Client: Which surface of the target does this minibinder cover?

Consultant: The target is an SDR family NAD(P)-dependent oxidoreductase from Acinetobacter baumannii. The binder covers its N-terminus, one face of a helix and a nearby strand, all largely hydrophobic. Every structure here is computed, and each binding outcome is judged from those models rather than measured.

Client: The target sequence is: MNIDLKGKVAVVSGGATLIGKAVVQALVSAGAHVAILDIDAKGKAIAESFNHDVMFIQTDLTSDAAIQQAVADIHQHLGEVSYLVNLACRACKLFC

The starting binder is: SLKAKKIKKLKKKKKKAIKNLDAVAYIVSSKKLSKKKLKEARNKMEKLFNIAFDSFLKDFEENYDDDEEYEEAYEEMDMEEMLKAIAQIAKALV

Backbone model:
């Protein structure tokens, strides 16, 4: 693969879904460390399936304070965030 | 089988989404890319999207019979949502 994210940290907000897990796999395959932010505790099991490349922080994504604390935790454990992937959009769920 | 039909439909949806890769990259981007950068972004998007799709499909094949979450995942699966997420990654890399 001609994509190299080694040494980079990515945040995936709204990532505690099977689509989110697939996106996280793409990031990990490119060499990134990933933090999943979601209110759904399923994100912990998803993160654990990637051994030590992925962490989960249960986060109320409607709360600026919760997000700021999550970013501080990421900086402590993984380092400075390079990329943000936002999966919290739910436009198509209204028609399911 | 029903599982096999759903897998075939997922693969058809993937092929349709790949045809729209350049349009999705442009829509997600806040800046118009040069022709060279757009081609680079498209190639990176396709590679990352294929990894993501293959991971989802593998999990689906392994778990569909044993876990009701995967039937719900099929019903809620939005190939454009996955592609838009990948576009955010690929855009950042060009």

How do they meet?

Consultant: The binder's second helix runs from target M1 and I3 along the helix carrying A22, Q25 and A26. Its third helix covers target L18, and its fourth reaches the strand around target Y83 and V85.

Client: Taking the start as the current lead, what does the binder mutant K14Y+K47E+D67E do?

Consultant: It is expected to enhance affinity, and becomes the current lead. In the second helix, K47 only grazes the target, whereas E47 lies against target M1 and I3 and hydrogen-bonds to the N2 backbone. A carboxylate can accept a backbone NH bond, as lysine's amine cannot, so K47E is the likeliest contributor, though it is not isolated. Positions 14 and 67 make no lasting contact. Elsewhere, binder E76 bonds to the target L18 backbone, while Y70 and A73 loosen from L18 and E69 loses its salt bridge to target K42.

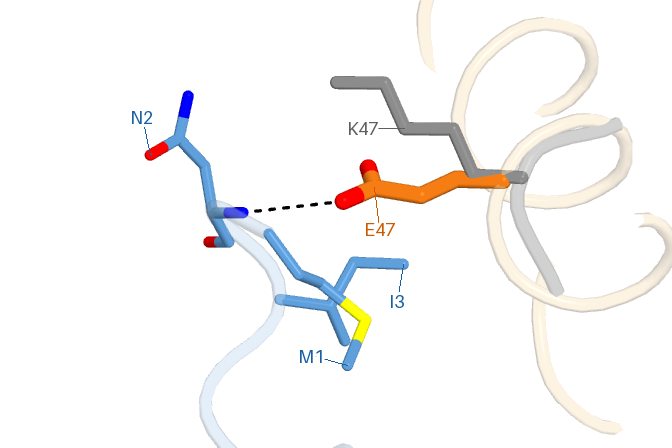
K47E beside target M1, N2 and I3, with the old side chain gray, the new one orange and target residues blue. Dashes in these pictures mark polar contacts in a single prediction; a bond that most other predictions lack is treated as absent in the text.

Client: What about E47K+E76H+E81N?

Consultant: The predicted effect is strongly negative. K47 keeps target I3 but loses M1 and the backbone bond. H76, in the third helix, leaves target L18, and N81, in the fourth, leaves target I19. The binder docks differently, perhaps because these glutamates help position it.

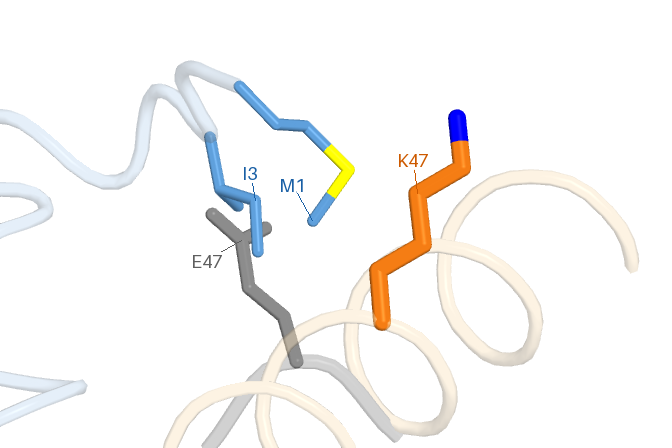
E47K with target M1 and I3, the old binder superposed on the new pose.

Client: How does E47K+A85Q+Q88W+L93M fare?

Consultant: It is expected to hurt badly. No reliable placement emerges, so the new contacts are unknown. Besides removing E47, it disturbs the fourth helix, where A85 meets target L87, Q88 bonds to the target N86 backbone and L93 rests on target Y83. Bulkier residues may crowd that strand.

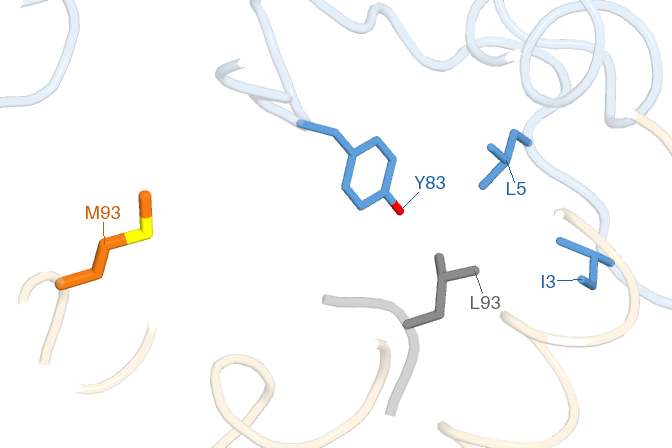
L93M near target I3, L5 and Y83, the mutant overlaid on the earlier pose.

Client: And L2I+A4K+I51V+D66S?

Consultant: This mutant is expected to reduce affinity sharply, and its docking is uncertain. Of these positions, only 51, in the second helix, has steady contacts, spanning target M1, Q25, A26 and S29. Valine is a carbon shorter and may underfill that site, although the other mutations could affect the fold.

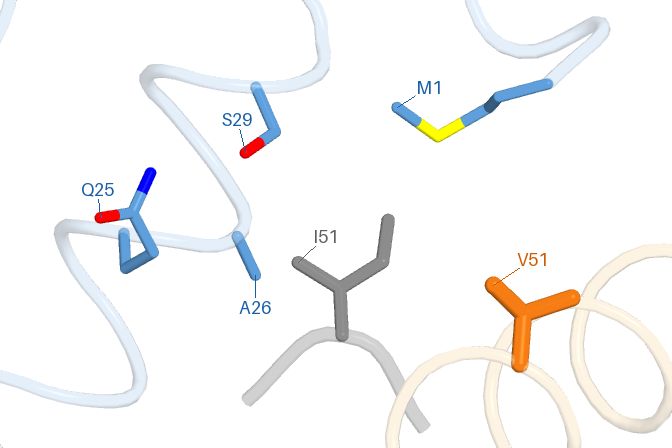
I51V near target M1, Q25, A26 and S29, the mutant overlaid on the earlier pose.

Client: What happens with Y64V+A73M+L93V?

Consultant: The predicted effect is large and negative. M73 gains contact with target L18, V64 loses the tyrosine's faint touch there, and V93 still meets target Y83. However, binder E76 loses its backbone bond, E47 slips off target I3 and Q88 off target V85. Those losses may outweigh the gains, which include a bond from binder K44 to the target N2 backbone.

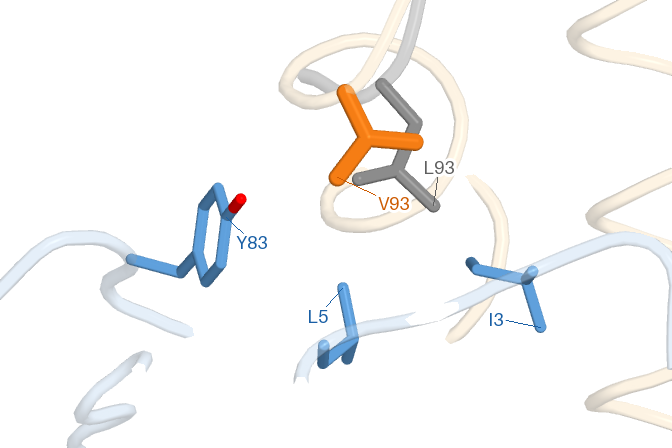
L93V beside target I3, L5 and Y83.

Client: How about I51S+D59Q+I89V?

Consultant: It is expected to hurt greatly, leaving no dependable docking. Serine takes hydrophobic bulk from position 51, glutamine removes the charge behind D59's salt bridge to target K21, and valine shortens the side chain resting on target L27 and V85. Any of these could matter.

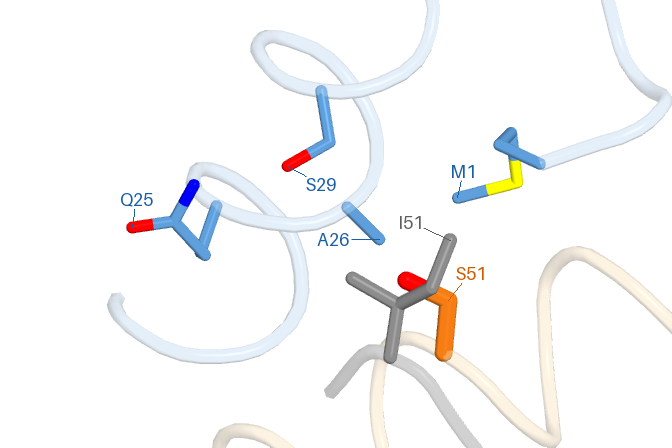
I51S with target M1, Q25, A26 and S29.

Client: What is the forecast for E47M+L48F+A92V?

Consultant: It is expected to reduce affinity substantially. M47 still covers target M1 and I3, but cannot keep glutamate's hydrogen bond. Its neighbor F48 retains target I3 and A26 and adds A30, while V92 stays on target Y83. Extra hydrophobic contact apparently fails to replace the bond, or the larger residues fit poorly.

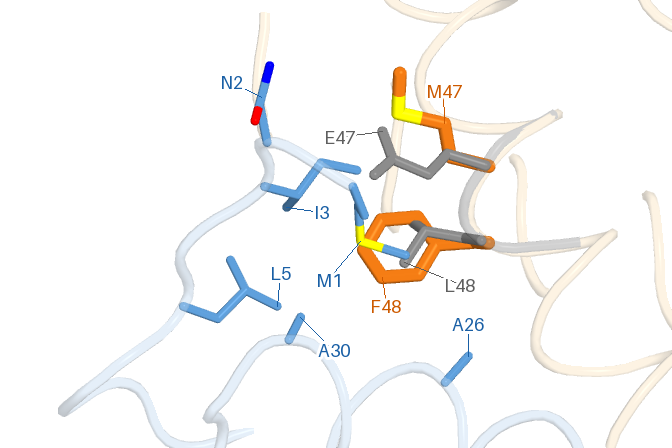
L48F and E47M among target M1, N2, I3, L5, A26 and A30.

Client: And A17T+E47Q+F60Y?

Consultant: The predicted effect is heavily negative. Q47 holds target I3 but loses M1 and the N2 backbone bond. The binder shifts, and its E76 loses the bond to target L18. Positions 17 and 60 stay off the interface. Glutamine has nearly glutamate's shape, which suggests that the charge matters.

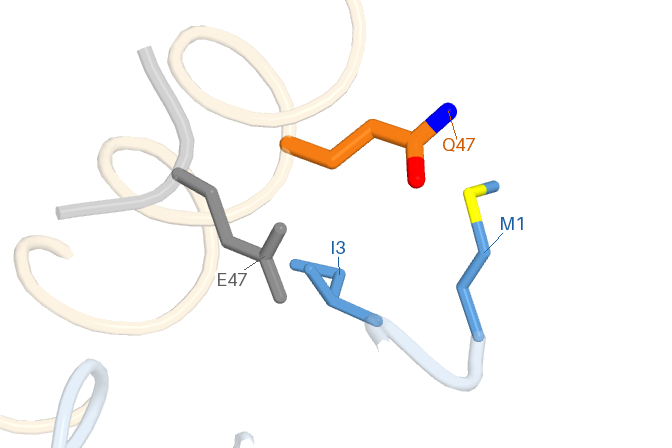
E47Q with target M1 and I3, the old binder superposed on the new pose.

Client: What does E47S+A52G+M77D+A92N do?

Consultant: It is expected to hurt. S47 retains only target I3, G52 lacks the methyl that meets target A22, and loop residue D77 abandons target I19, a hydrophobic partner ill suited to a charge. N92 remains on target Y83. Binder F56 and M82 pick up target I19 and A22 respectively, which may soften the loss.

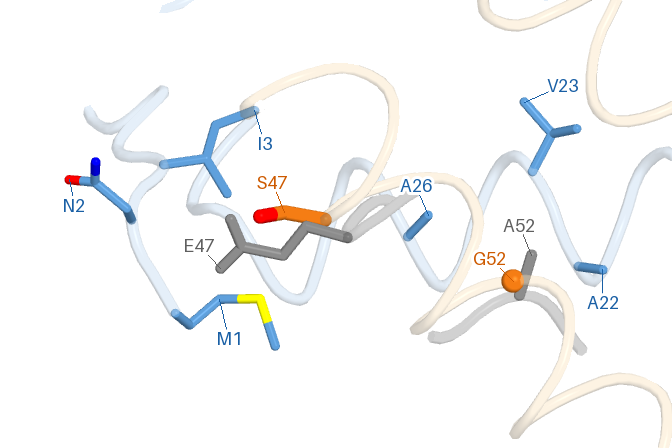
E47S and A52G near target M1, N2, I3, A22, V23 and A26.

Client: How does L38D+M77F+A85N+Q88K compare?

Consultant: It is expected to reduce affinity by a wide margin. The binder adopts another pose, with K88 trading the strand for a salt bridge to target D64 and contact with target I67. F77 loses target I19, N85 loses target L87, and position 38 stays clear. The new charge pair may draw the binder away from its earlier site.

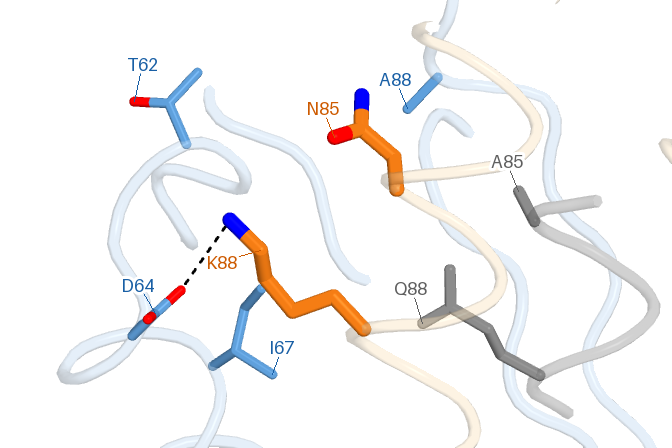
Q88K and A85N with target T62, D64, I67 and A88, the old binder superposed on the new pose.

Client: What about I51V+D66S+A73V+I86L?

Consultant: The predicted effect is severely negative. In an altered pose, V51 keeps target M1 but loses Q25, A26 and S29. V73 and S66 make no stable contact, and L86 lands on target L84 and N86. Both mutants carrying I51V lose heavily, consistent with a need for isoleucine's reach, but they also share D66S.

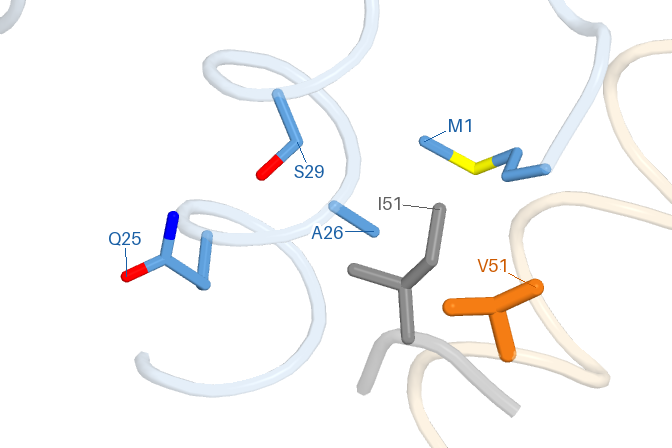
I51V beside target M1, Q25, A26 and S29.

Client: And D78F+A85F+Q88R+L93V?

Consultant: It is expected to hurt considerably, and the binder finds no convincing position. D78, in a loop, only skims target I19. The other positions face the target's strand region, where a ring replacing A85 may clash and arginine may not reproduce Q88's backbone bond.

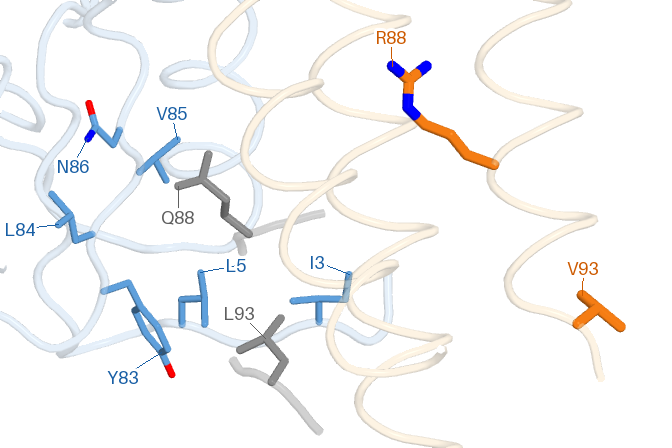
L93V and Q88R near target I3, L5 and Y83 through N86, the mutant overlaid on the earlier pose.

Client: What is predicted for D78W+Q88M+I89K?

Consultant: A large negative effect, with the docking unresolved. Methionine lacks Q88's hydrogen-bonding amide, and lysine puts a charge where I89 meets hydrophobic target L27 and V85. Both are plausible costs, while the role of W78 is unclear.

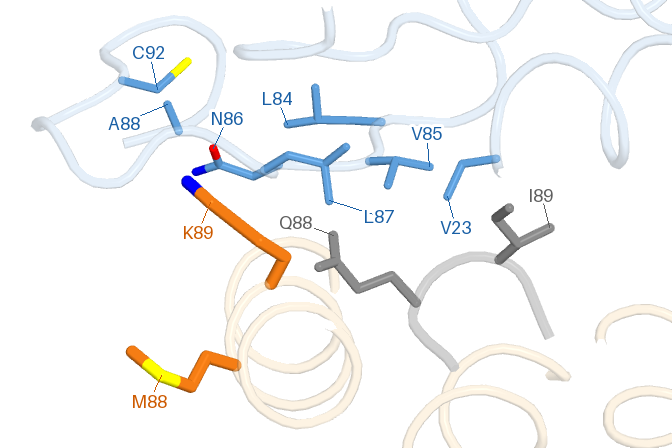
Q88M and I89K near target V23, L84 through A88 and C92, the mutant overlaid on the earlier pose.

Client: How about N63E+A73L+Q88K?

Consultant: It is expected to reduce affinity markedly. K88 again leaves target V85 and N86 for target D64 and I67 in a different pose, while E63 and L73 make no steady contact. The same switch among different companions points toward Q88K as its cause.

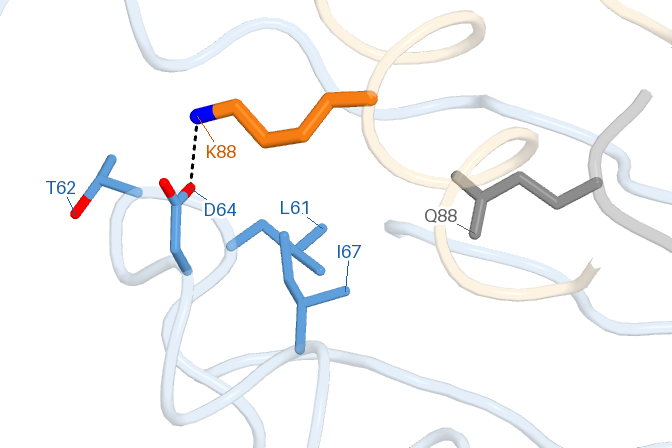
Q88K with target L61, T62, D64 and I67, the old binder superposed on the new pose.

Client: What does E47W+E76Q+L93V give?

Consultant: The predicted effect is negative. W47 touches target N2, I3 and A30 and hydrogen-bonds to N2, but glutamate's backbone bond is gone, and both positions 47 and 51 lose target M1. Q76 stays against target L18 without its bond, and V93 keeps target Y83. The ring may compensate only partly.

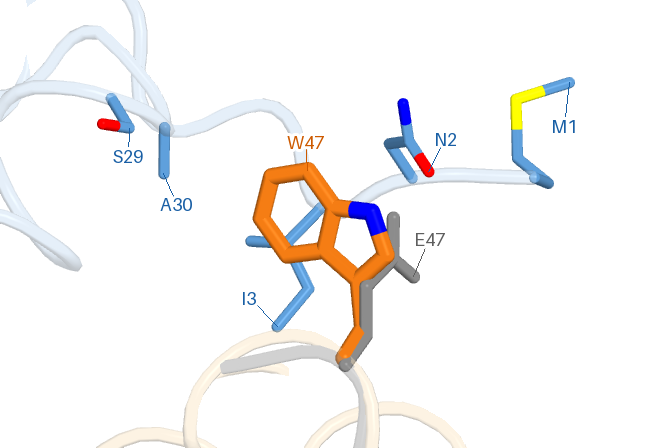
E47W beside target M1, N2, I3, S29 and A30.

Client: And E47W+Y64L+M82Q?

Consultant: It is expected to hurt a great deal. The pose changes, with W47 lying across target M1, N2 and I3 without a hydrogen bond. L64 loses the light touch on target L18, and Q82, in the fourth helix, exchanges target I19 for A88. Losing methionine's hydrophobic contact may add to the cost.

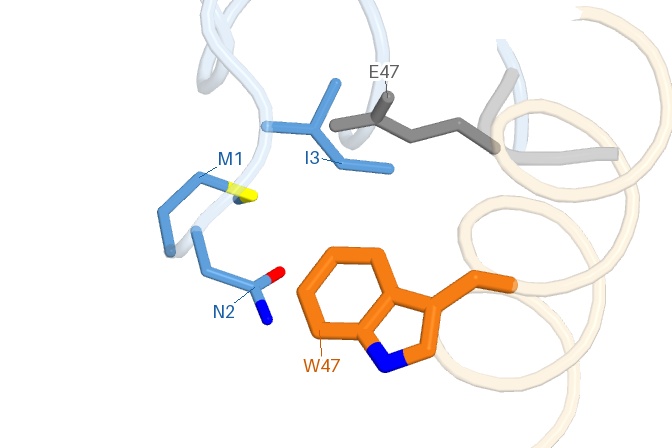
E47W with target M1, N2 and I3, the old binder superposed on the new pose.

Client: What happens with A25V+V28Y+M45I+I86L?

Consultant: It is expected to help, and becomes the current lead. Positions 25 and 28, in the first helix, and 45, in the second, make no steady target contact, and L86 merely brushes target V23. Their contacts do not explain the gain, so internal repacking may be responsible. Binder E47 adds a bond to the target I3 backbone, L93 reaches target I3, and I89 moves from target L27 to Y83, although E76 loses its backbone bond.

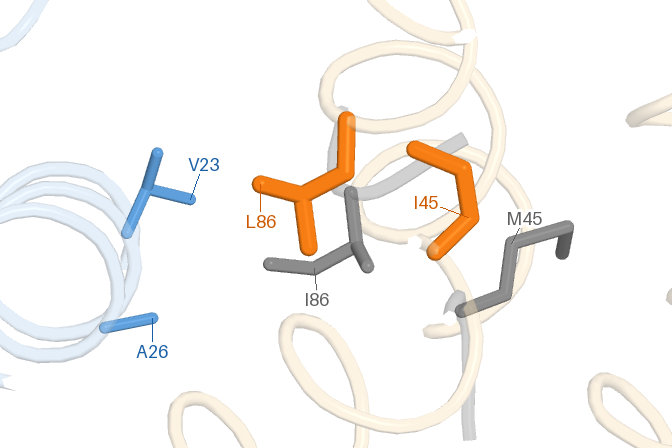
I86L and M45I with target V23 and A26.

Client: Which design is best overall?

Consultant: The one carrying K14Y+K47E+D67E and A25V+V28Y+M45I+I86L. It is predicted to bind far better than the start, with a confidently modelled interface.

Its sequence is: SLKAKKIKKLKKKYKKAIKNLDAVVYIYSSKKLSKKKLKEARNKIEELFNIAFDSFLKDFEENYDDEEEYEEAYEEMDMEEMLKALAQIAKALV

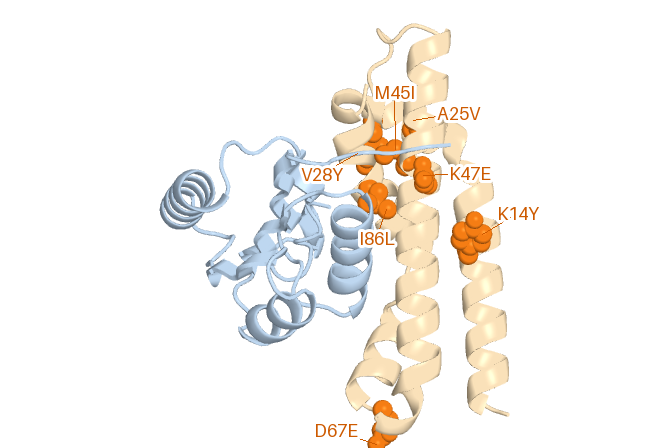
The final complex, with the target pale blue, the binder pale orange and side chains that differ from the start as orange spheres.

Client: What does this target want from a binder?

Consultant: The predictions favor glutamate at binder position 47, bonding to the target N2 and I3 backbone. Beside it, they favor aliphatic L48 and I51 against the target's N-terminus and helix, small A52 over target A22, and acidic D59 opposite target K21. Binder F56, Y70 and M77 supply hydrophobic cover for target L18 and I19. Along the strand, the favored pattern is small A85, the amide of Q88 on the target N86 backbone, and nonpolar I89, A92 and L93 around target Y83.

They disfavor replacing E47, shortening I51, enlarging A85, putting lysine at 88 and adding charge to hydrophobic contacts. Since mutations always come in groups, these preferences are inferences, best supported where the same loss recurs.